Student: Which surface of the target, an SMI1 / KNR4 family protein from Planctomycetia, does this antibody Fv cover?

Target: MAGELEILKQLVPPPEEPVCPDGDWRAIEAQLGIEFPGDYKRFIADYGSGSLQSFLHIWNYLTLPAEQDPKEIIQQITAEYEYDQAAGYEIDFVAYPEPGGLIPFASTDDGNYLNWRTAGAPDDWSVVAYDCGSGQLICAESVGMVACLCRLVQQENPFGNAFCNVDSFSPPITYRP

Starting Fv: VH: EVQLVQSGAEVKKPGASVKVSCKASGYYFILFLMHWVRQAPGQGLEWMGRINALSETTNYAQKFQGRVTMTRDTSISTAYMELSRLRSDDTAVYYCAREKQDYWGQGTLVTVSS VL: QSVLTQPPSVSEAPRQRVTISCSGSSSNMGLYEFHWYQQLPGKAPKLLIYYRGKRPAGVSDRFSGSKSGTSASLAISGLQSEDEADYYCAASDRNNRYVVFGGGTKLTVL

Here is the predicted structure of the unmutated complex.
Amino acid sequence: MAGELEILKQLVPPPEEPVCPDGDWRAIEAQLGIEFPGDYKRFIADYGSGSLQSFLHIWNYLTLPAEQDPKEIIQQITAEYEYDQAAGYEIDFVAYPEPGGLIPFASTDDGNYLNWRTAGAPDDWSVVAYDCGSGQLICAESVGMVACLCRLVQQENPFGNAFCNVDSFSPPITYRP
Amino acid sequence: EVQLVQSGAEVKKPGASVKVSCKASGYYFILFLMHWVRQAPGQGLEWMGRINALSETTNYAQKFQGRVTMTRDTSISTAYMELSRLRSDDTAVYYCAREKQDYWGQGTLVTVSS
Amino acid sequence: QSVLTQPPSVSEAPRQRVTISCSGSSSNMGLYEFHWYQQLPGKAPKLLIYYRGKRPAGVSDRFSGSKSGTSASLAISGLQSEDEADYYCAASDRNNRYVVFGGGTKLTVL
């Protein structure tokens, strides 16, 4: 867990001047009715807002625009999964705010999402990818956000053949604010 | 309901620049890419490029590289496309289109004439 | 550079079925996602089919899409006079960095 962030920092150095690396986590956590995983908060503390490969955009919940309710944003993304389900794709999920509901933490330029499945304690939350093209939700083979990012930047797709192409994370690996 | 409302028609001289705006409503602007597509009179659709509204990262079609700039202002949910060094063959209707091109603006006619 | 080729026109009688082809110029377009649009005269294009044959809400099931290798097809069944329009295919890479449109096909319902 903590060791995975140190591995990630060796693979992709944090920015010298991270954007919004800290803030009032209690306020956003109270607003969402959850506690974020420790690896996510430590990731934001080191990296701030930004994107891997100018393609995988990490959501910093401290920086969402003040006029946008983060619950409504999560619900809008969940509606995309509900639409696929209603269209007949075999897609199973629990909708936030129910226990085990999906909360997104990253998006790609081709319309995919990475989510936490919020079942159990925050540090035990699994990662679930939405593949828009196939209408699938795929649970990662790894536990936790930082573990999944480590695998992605090493071109070891934890979602099998879904979510991203093998060349999405071709070196050099960059994180840009 | 999702709406993309573009700025009005423009008449330009060769060598000038044009900046077309696209104001989004009915969805969370930062969640989606914005594409720009143009259509010359009597011609087909031509992709110009796209911008990620969250990160402001862009990709442009090779034909427009060096002449096009795509930007956005998240505070007013508005995307912009600027095309410089206009020529008469840049006369076209310019569309913004949301990610997957599932919603399109009404189009902006840009006429370039001497 | 990738190119999508469509027939310039097709025609078919009312209530019949028509297909519109879209052929990719390079072998790596087998990895691309294909989309189809309808454009009525004087209107913005409307998405009919995206990705692996998905239809947006409000698009009739008379419209269907398929892909084989680097080529895609749009099928329209039960043709109606209101289907007369221009139809465009488009292809995008999985990273959505680049998009290309076909030249368009004018459909006439006789």
């Amino acid at each position: 867990m903590a060791g995975e962030l140190e591995i990630l920092k060796q693979l992709v150095p944090p920015p010298e001047e991270p954007v919004c690396p800290d803030g009032d986590w209690r306020a956003i956590e109270a607003q969402l009715g959850i506690e974020f995983p420790g690896d996510y908060k430590r990731f934001i503390a080191d990296y701030g807002s930004g994107s891997l490969q100018s393609f995988l955009h990490i959501w910093n919940y401290l920086t969402l625009p003040a006029e946008q309710d983060p619950k409504e944003i999560i619900q809008q993304i969940t509606a995309e999964y509900e639409y696929d389900q209603a269209a007949g794709y075999e897609i199973d999920f629990v909708a936030y705010p129910e226990p085990g509901g999906l909360i997104p933490f990253a998006s790609t330029d081709d319309g995919n999402y990475l989510n936490w499945r919020t079942a159990g304690a925050p540090d035990d939350w699994s990662v679930v990818a939405y593949d828009c093209g196939s209408g699938q939700l795929i649970c990662a083979e790894s536990v936790g956000m930082v573990a999944c990012l480590c695998r992605l930047v090493q071109q070891e797709n934890p979602f099998g053949n879904a979510f991203c192409n093998v060349d999405s994370f071709s070196p050099p690996i960059t994180y840009r604010p | 309901e999702v709406q993309l409302v573009q700025s009005g028609a423009e008449v330009k001289k060769p060598g000038a620049s044009v900046k077309v705006s696209c104001k989004a409503s009915g969805y969370y602007f930062i969640l989606f890419l914005m594409h720009w597509v143009r259509q010359a009179p009597g011609q087909g659709l031509e992709w110009m490029g796209r911008i990620n509204a969250l990160s402001e990262t862009t990709n442009y079609a090779q034909k427009f590289q060096g002449r096009v700039t795509m930007t956005r202002d998240t505070s007013i949910s508005t995307a912009y496309m600027e095309l410089s060094r206009l020529r008469s063959d840049d006369t076209a209707v310019y569309y913004c289109a949301r990610e997957k091109q599932d919603y399109w603006g009404q189009g902006t006619l840009v006429t370039v004439s001497s | 550079q990738s190119v999508l080729t469509q027939p310039p026109s097709v025609s078919e009688a009312p209530r019949q079925r028509v297909t519109i082809s879209c052929s990719g110029s390079s072998s790596n377009m087998g990895l691309y996602e294909f989309h189809w649009y309808q454009q009525l005269p004087g209107k913005a294009p409307k998405l009919l089919i995206y990705y692996r044959g998905k239809r947006p809400a409000g698009v009739s099931d008379r419209f269907s899409g398929s892909k084989s290798g680097t080529s895609a097809s749009l099928a329209i069944s039960g043709l109606q006079s209101e289907d007369e329009a221009d139809y465009y295919c488009a292809a995008s890479d999985r990273n959505n960095r680049y998009v290309v449109f076909g030249g368009g096909t004018k459909l006439t319902v006789l």

Tutor: It covers one side of a helix and the neighbouring strands and loops, a patch mixing acidic and hydrophobic residues. Every structure and binding effect here is computed, not measured. H: and L: mark the binder's heavy and light chains, each numbered sequentially; unprefixed residues are the target's.

Student: H:Asn52 hydrogen-bonds to His57 and Asp109, H:Leu54 grazes His57 and Trp59, and L:Tyr51 contacts Asp110, Cys132 and Gly133. Which way does binding move with H:N52D, H:L54V and L:Y51M?

Tutor: Sharply downward, by prediction, with no reliable pose. An aspartate beside Asp109 may be repelled, though three simultaneous mutations leave the cause open.

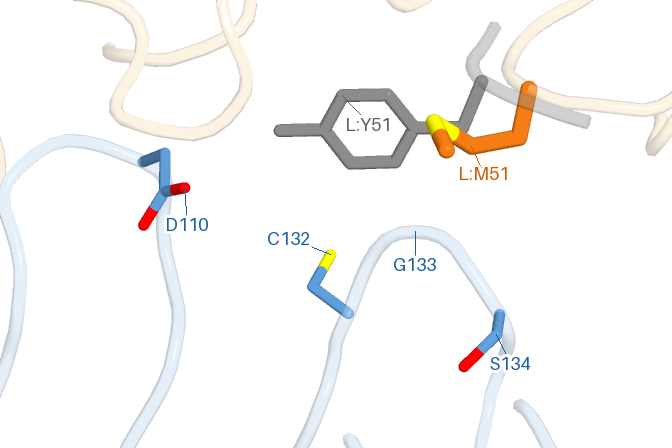
L:Y51M overlaid on the parent pose near Asp110, Cys132 and Gly133, with the old side chain gray, the new one orange and target residues blue. In every panel, a dashed line is a polar contact in that particular model; only those that persist from model to model count as bonds in the text.

Student: Are H:Y27R and H:N52G likely to reinforce the interaction? H:Tyr27 only brushes Gln76.

Tutor: No, they likely undermine it badly, and the pose is uncertain. Glycine has no side chain to make the hydrogen bonds of H:Asn52, which may contribute.

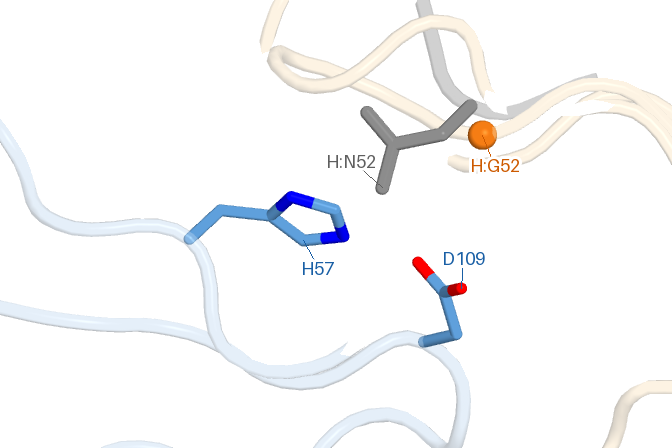
H:N52G overlaid on the parent pose beside His57 and Asp109.

Student: H:Arg50 forms a salt bridge with Asp109, and H:Lys100 rests against Cys132. What is the outcome of H:R50Y, H:N52D and H:K100R?

Tutor: A large predicted reduction, without a dependable pose. Removing a positive charge and adding a negative one near Asp109 plausibly hurts.

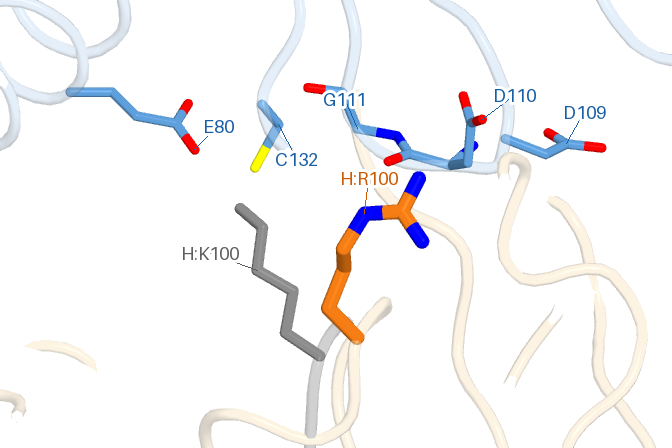
H:K100R overlaid on the parent pose, with Glu80, Asp110 and Cys132.

Student: H:Leu31 packs against Trp59, Ile73 and Ile77, H:Leu33 meets Asp109, and L:Arg97 has no stable contact. Which direction for H:L31M, H:L33V and L:R97Y?

Tutor: Modelled binding deteriorates greatly, and no trustworthy pose emerges. Perhaps that hydrophobic patch prefers leucine's branched shape, but nothing isolates it.

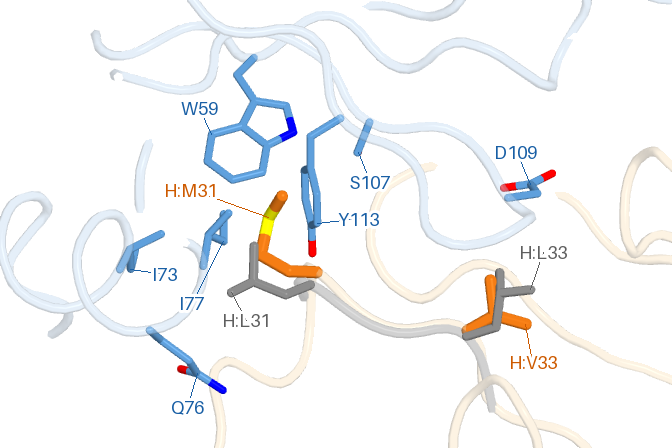
H:L31M and H:L33V overlaid on the parent pose near Trp59, Ile73, Ile77 and Asp109.

Student: Do H:Y27T, H:N52S and H:L54G, at the positions facing Gln76, Asp109, His57 and Trp59, strengthen the interaction?

Tutor: No, they likely weaken it. H:Ser52 keeps both hydrogen bonds, but the pose shifts and the light chain loses packing on Tyr89, Gly133 and Asn165. Preserving local bonds seems insufficient when the binder sits differently.

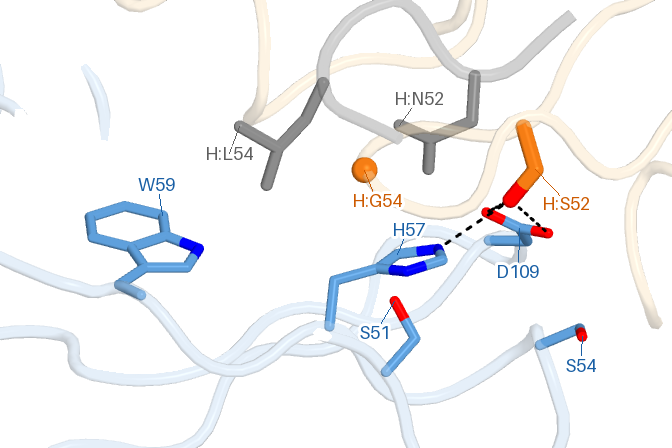
H:N52S and H:L54G with His57, Trp59 and Asp109.

Student: H:Ile30 lightly touches Leu64, Pro65 and Gln68, and H:Ser55 skims Ser51 and His57. What comes of H:I30V and H:S55G?

Tutor: A reduction in predicted binding, and an unresolved pose. Such faint contacts don't explain it.

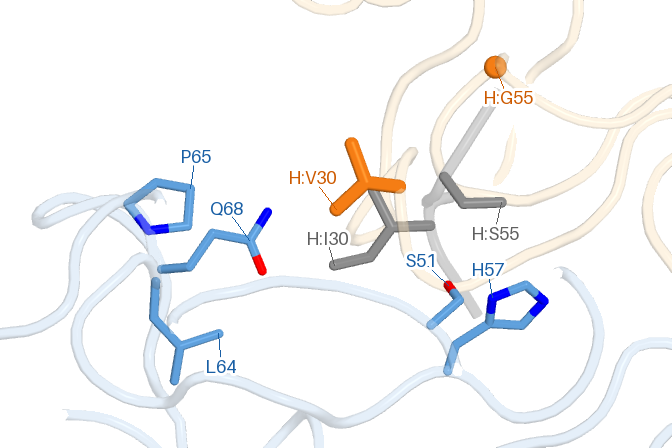
H:I30V and H:S55G near Ser51, His57, Pro65 and Gln68.

Student: H:Tyr28 lies against Gln68, Glu72, Ile73 and Gln76, hydrogen-bonding to Glu72. L:Arg52 touches Gly133, while L:Asn95 meets Phe55 and bonds to Ser168. Where does binding go with H:Y28F, L:R52D and L:N95T?

Tutor: Steeply downward in the prediction, with no credible pose. Swapping arginine for aspartate may suit this acidic target poorly, but the three effects can't be separated.

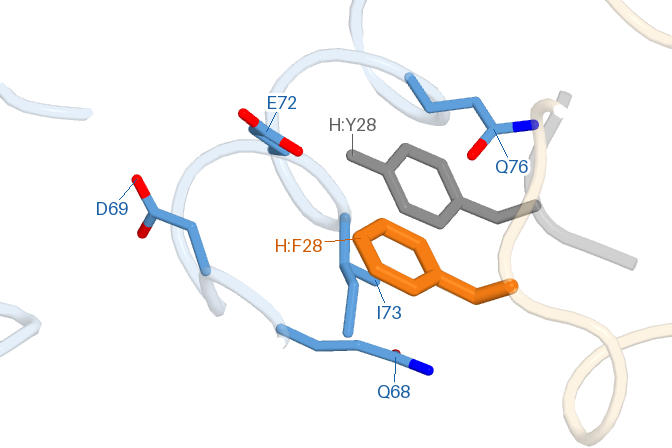
H:Y28F with Gln68, Glu72, Ile73 and Gln76.

Student: At those same positions, do H:Y28H, L:R52Y and L:N95I reinforce it?

Tutor: No, it is likely much weaker, again with the pose undetermined. Both variants give up the charge of L:Arg52 and the amide of L:Asn95, so either could matter.

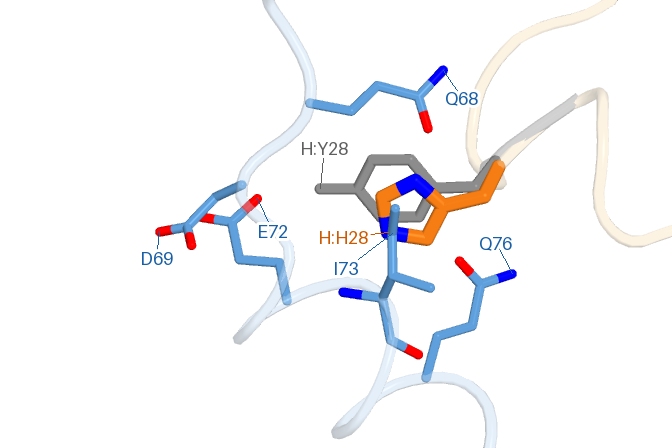
H:Y28H overlaid on the parent pose beside Gln68, Glu72, Ile73 and Gln76.

Student: What about H:L33Y, H:N52R, H:L54F and L:R52P, replacing residues that face Asp109, His57, Trp59 and Gly133?

Tutor: A large computed reduction, with no convincing pose. Three bulkier side chains may crowd the interface, and proline may distort its loop.

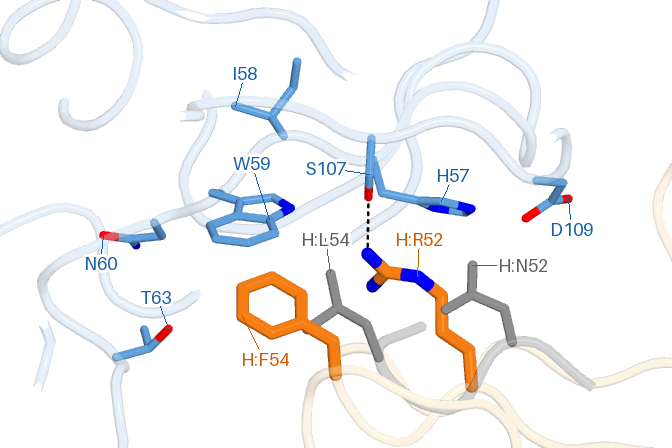
H:N52R and H:L54F near His57, Trp59 and Asp109.

Student: H:Glu99 hydrogen-bonds to the Gly111 backbone; H:Gln101 and L:Gly53 make no lasting contact. Which direction for H:E99Q, H:Q101M and L:G53D?

Tutor: Strongly upward: predicted binding improves, and this variant becomes the parent sequence. H:Gln99 just grazes Glu80 and Gly111, and the other two still make no steady contact. The pose shifts: H:Phe32 packs against Glu80, the H:Leu31 backbone bonds to Tyr113, and H:Arg50 bonds to the Asp109 backbone, while H:Asn52 loses its original hydrogen bonds. Removing a negative charge near Glu80 may permit this, though no mutation is tested alone.

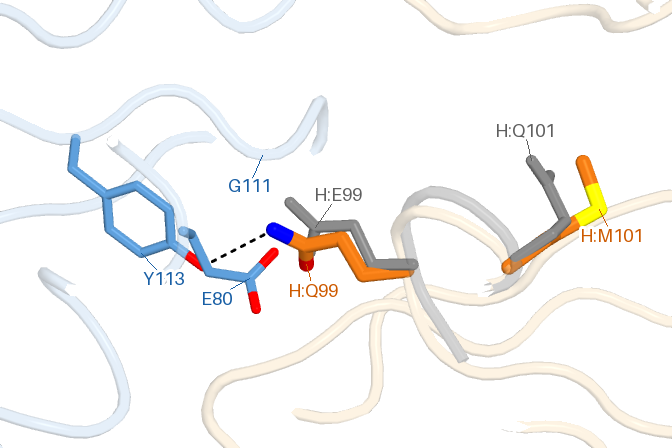
H:E99Q and H:Q101M near Glu80, Gly111 and Tyr113, with the old binder overlaid on the new pose.

Student: Now H:Tyr28 packs against Gln68 and Ile73, and H:Thr57 hydrogen-bonds to Asp109. Are H:Y28F and H:T57A likely to reinforce the interaction?

Tutor: Yes, likely so, and both carry forward. H:Phe28 adds packing on Glu72 and Gln76 and keeps the backbone bond to Gln76; H:Ala57 touches Asp109 without bonding. The ring seems to matter more than its hydroxyl here. H:Y28F also belonged to an unfavorable variant, so its companions or the pose probably matter.

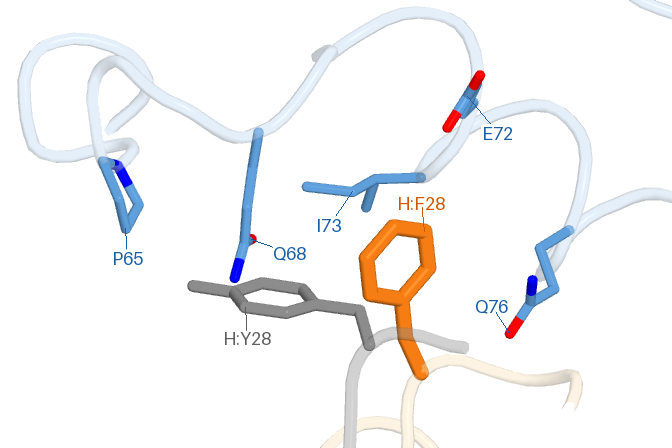
H:Y28F with Gln68, Glu72, Ile73 and Gln76.

Student: H:Tyr27 still brushes Gln76, H:Leu31 covers Trp59, Ile73 and Ile77, and H:Arg98 forms a salt bridge with Glu80. What results from H:Y27L, H:L31A and H:R98N?

Tutor: A large predicted reduction. H:Ala31 reaches only Ile77 of those three, H:Asn98 loses the salt bridge, and H:Lys100 lets go of Glu80 and Tyr130. Lost hydrophobic cover and lost charge pairing probably both contribute.

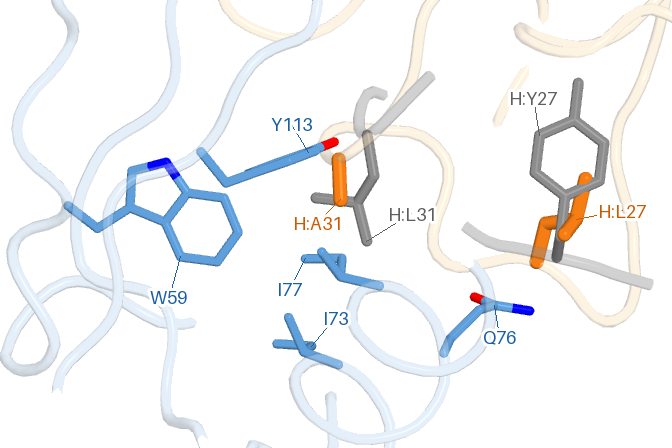
H:L31A and H:Y27L near Trp59, Ile73, Gln76 and Ile77.

Student: H:Asp102 sits close to Glu80, while H:Phe29, H:Ile30 and L:Asn28 have no steady contacts. Which way with H:F29L, H:I30T, H:D102Q and L:N28K?

Tutor: Upward: modelled binding improves, and all four join the parent sequence. H:Gln102 hydrogen-bonds to Glu80, while the other three remain out of contact. H:Gln99 also bonds to the Gly111 backbone. Turning repulsion into a hydrogen bond is the likeliest reason, though unproven.

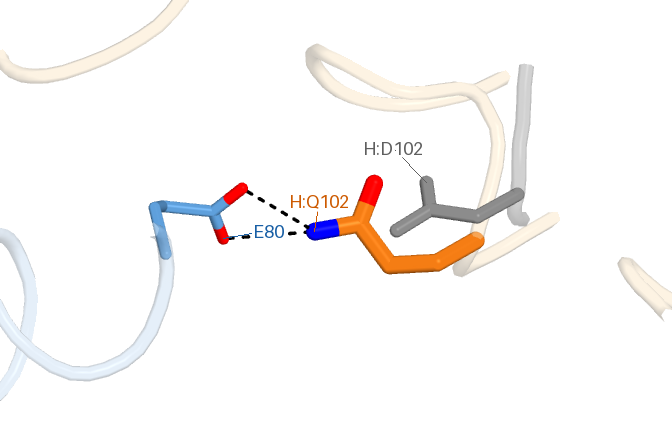
H:D102Q beside Glu80.

Student: H:Phe28 and H:Phe32 lie along the helix, H:Arg50 bonds to Asp109 and Asp110, and L:Tyr51 covers Cys132, Ser134 and Gly135. Do H:F28M, H:F32L, H:R50K and L:Y51I strengthen things?

Tutor: No, they likely undermine binding severely. H:Met28 and H:Lys50 make only glancing contacts, H:Leu32 loses the helix, and L:Ile51 retains just Ser134. Broad rings and arginine's multiple hydrogen-bond donors seem hard to replace, at least together.

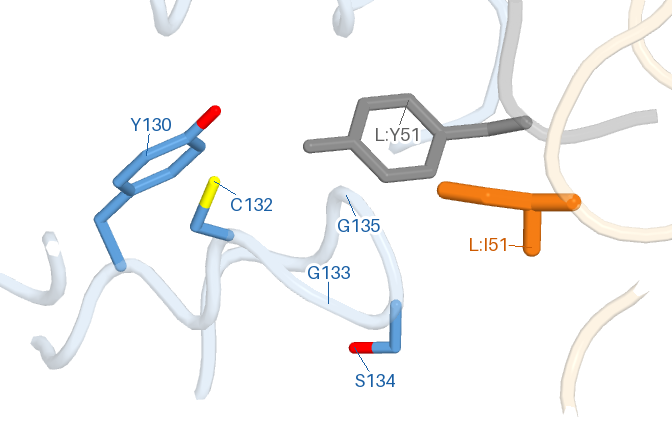
L:Y51I with Cys132, Ser134 and Gly135.

Student: And the outcome of H:F28Y, H:L54R and L:Y51W? H:Leu54 now packs against His57, and the other two sit as before.

Tutor: No meaningful shift is predicted, so the parent sequence stays. H:Tyr28 bonds to the Asp69 backbone, H:Arg54 moves onto Trp59, and L:Trp51 spreads to Asp84 and Gly133. Both aromatic swaps appear tolerated, although gains and losses could cancel.

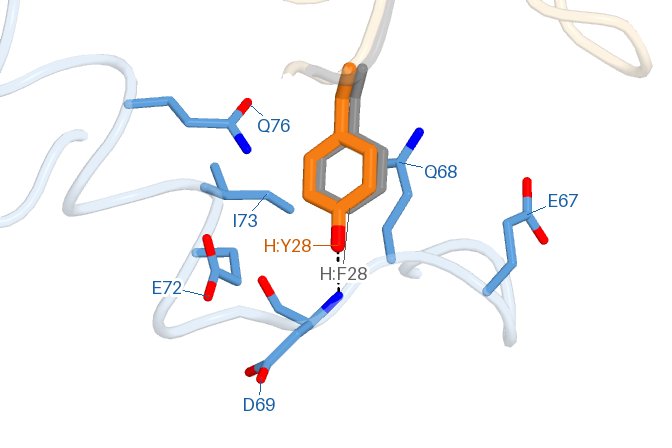
H:F28Y with Gln68, Asp69, Glu72, Ile73 and Gln76.

Student: Which design comes out best?

Tutor: The current parent sequence, carrying H:Y28F, H:F29L, H:I30T, H:T57A, H:E99Q, H:Q101M, H:D102Q, L:N28K and L:G53D. It has a confidently modelled interface and far better predicted binding than the start.

Final Fv: VH: EVQLVQSGAEVKKPGASVKVSCKASGYFLTLFLMHWVRQAPGQGLEWMGRINALSEATNYAQKFQGRVTMTRDTSISTAYMELSRLRSDDTAVYYCARQKMQYWGQGTLVTVSS VL: QSVLTQPPSVSEAPRQRVTISCSGSSSKMGLYEFHWYQQLPGKAPKLLIYYRDKRPAGVSDRFSGSKSGTSASLAISGLQSEDEADYYCAASDRNNRYVVFGGGTKLTVL

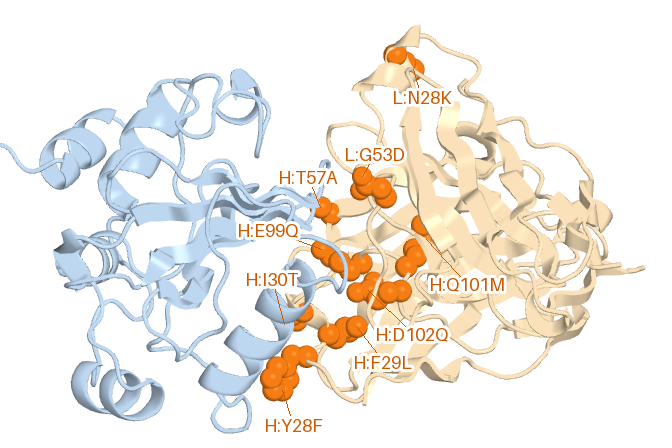
The final complex, target pale blue and binder pale orange, with side chains that differ from the start as orange spheres.

Student: So what does this target want from a binder?

Tutor: The predictions favor aromatic rings at H:28 and H:32 against the helix, leucine at H:31 over Trp59, Ile73 and Ile77, and an aromatic at L:51 on the Cys132 to Gly135 stretch. Around Glu80 they favor positive H:Arg98 and H:Lys100, with neutral glutamines at H:99 and H:102. The Asp109 and Asp110 loop suits H:Arg50, L:Arg97 and hydrogen-bonding residues such as H:Asn52.

With the caveat that every mutation comes in a group, they argue against acidic side chains facing those carboxylates, shrinking the hydrophobic anchors, and removing the arginines that form salt bridges.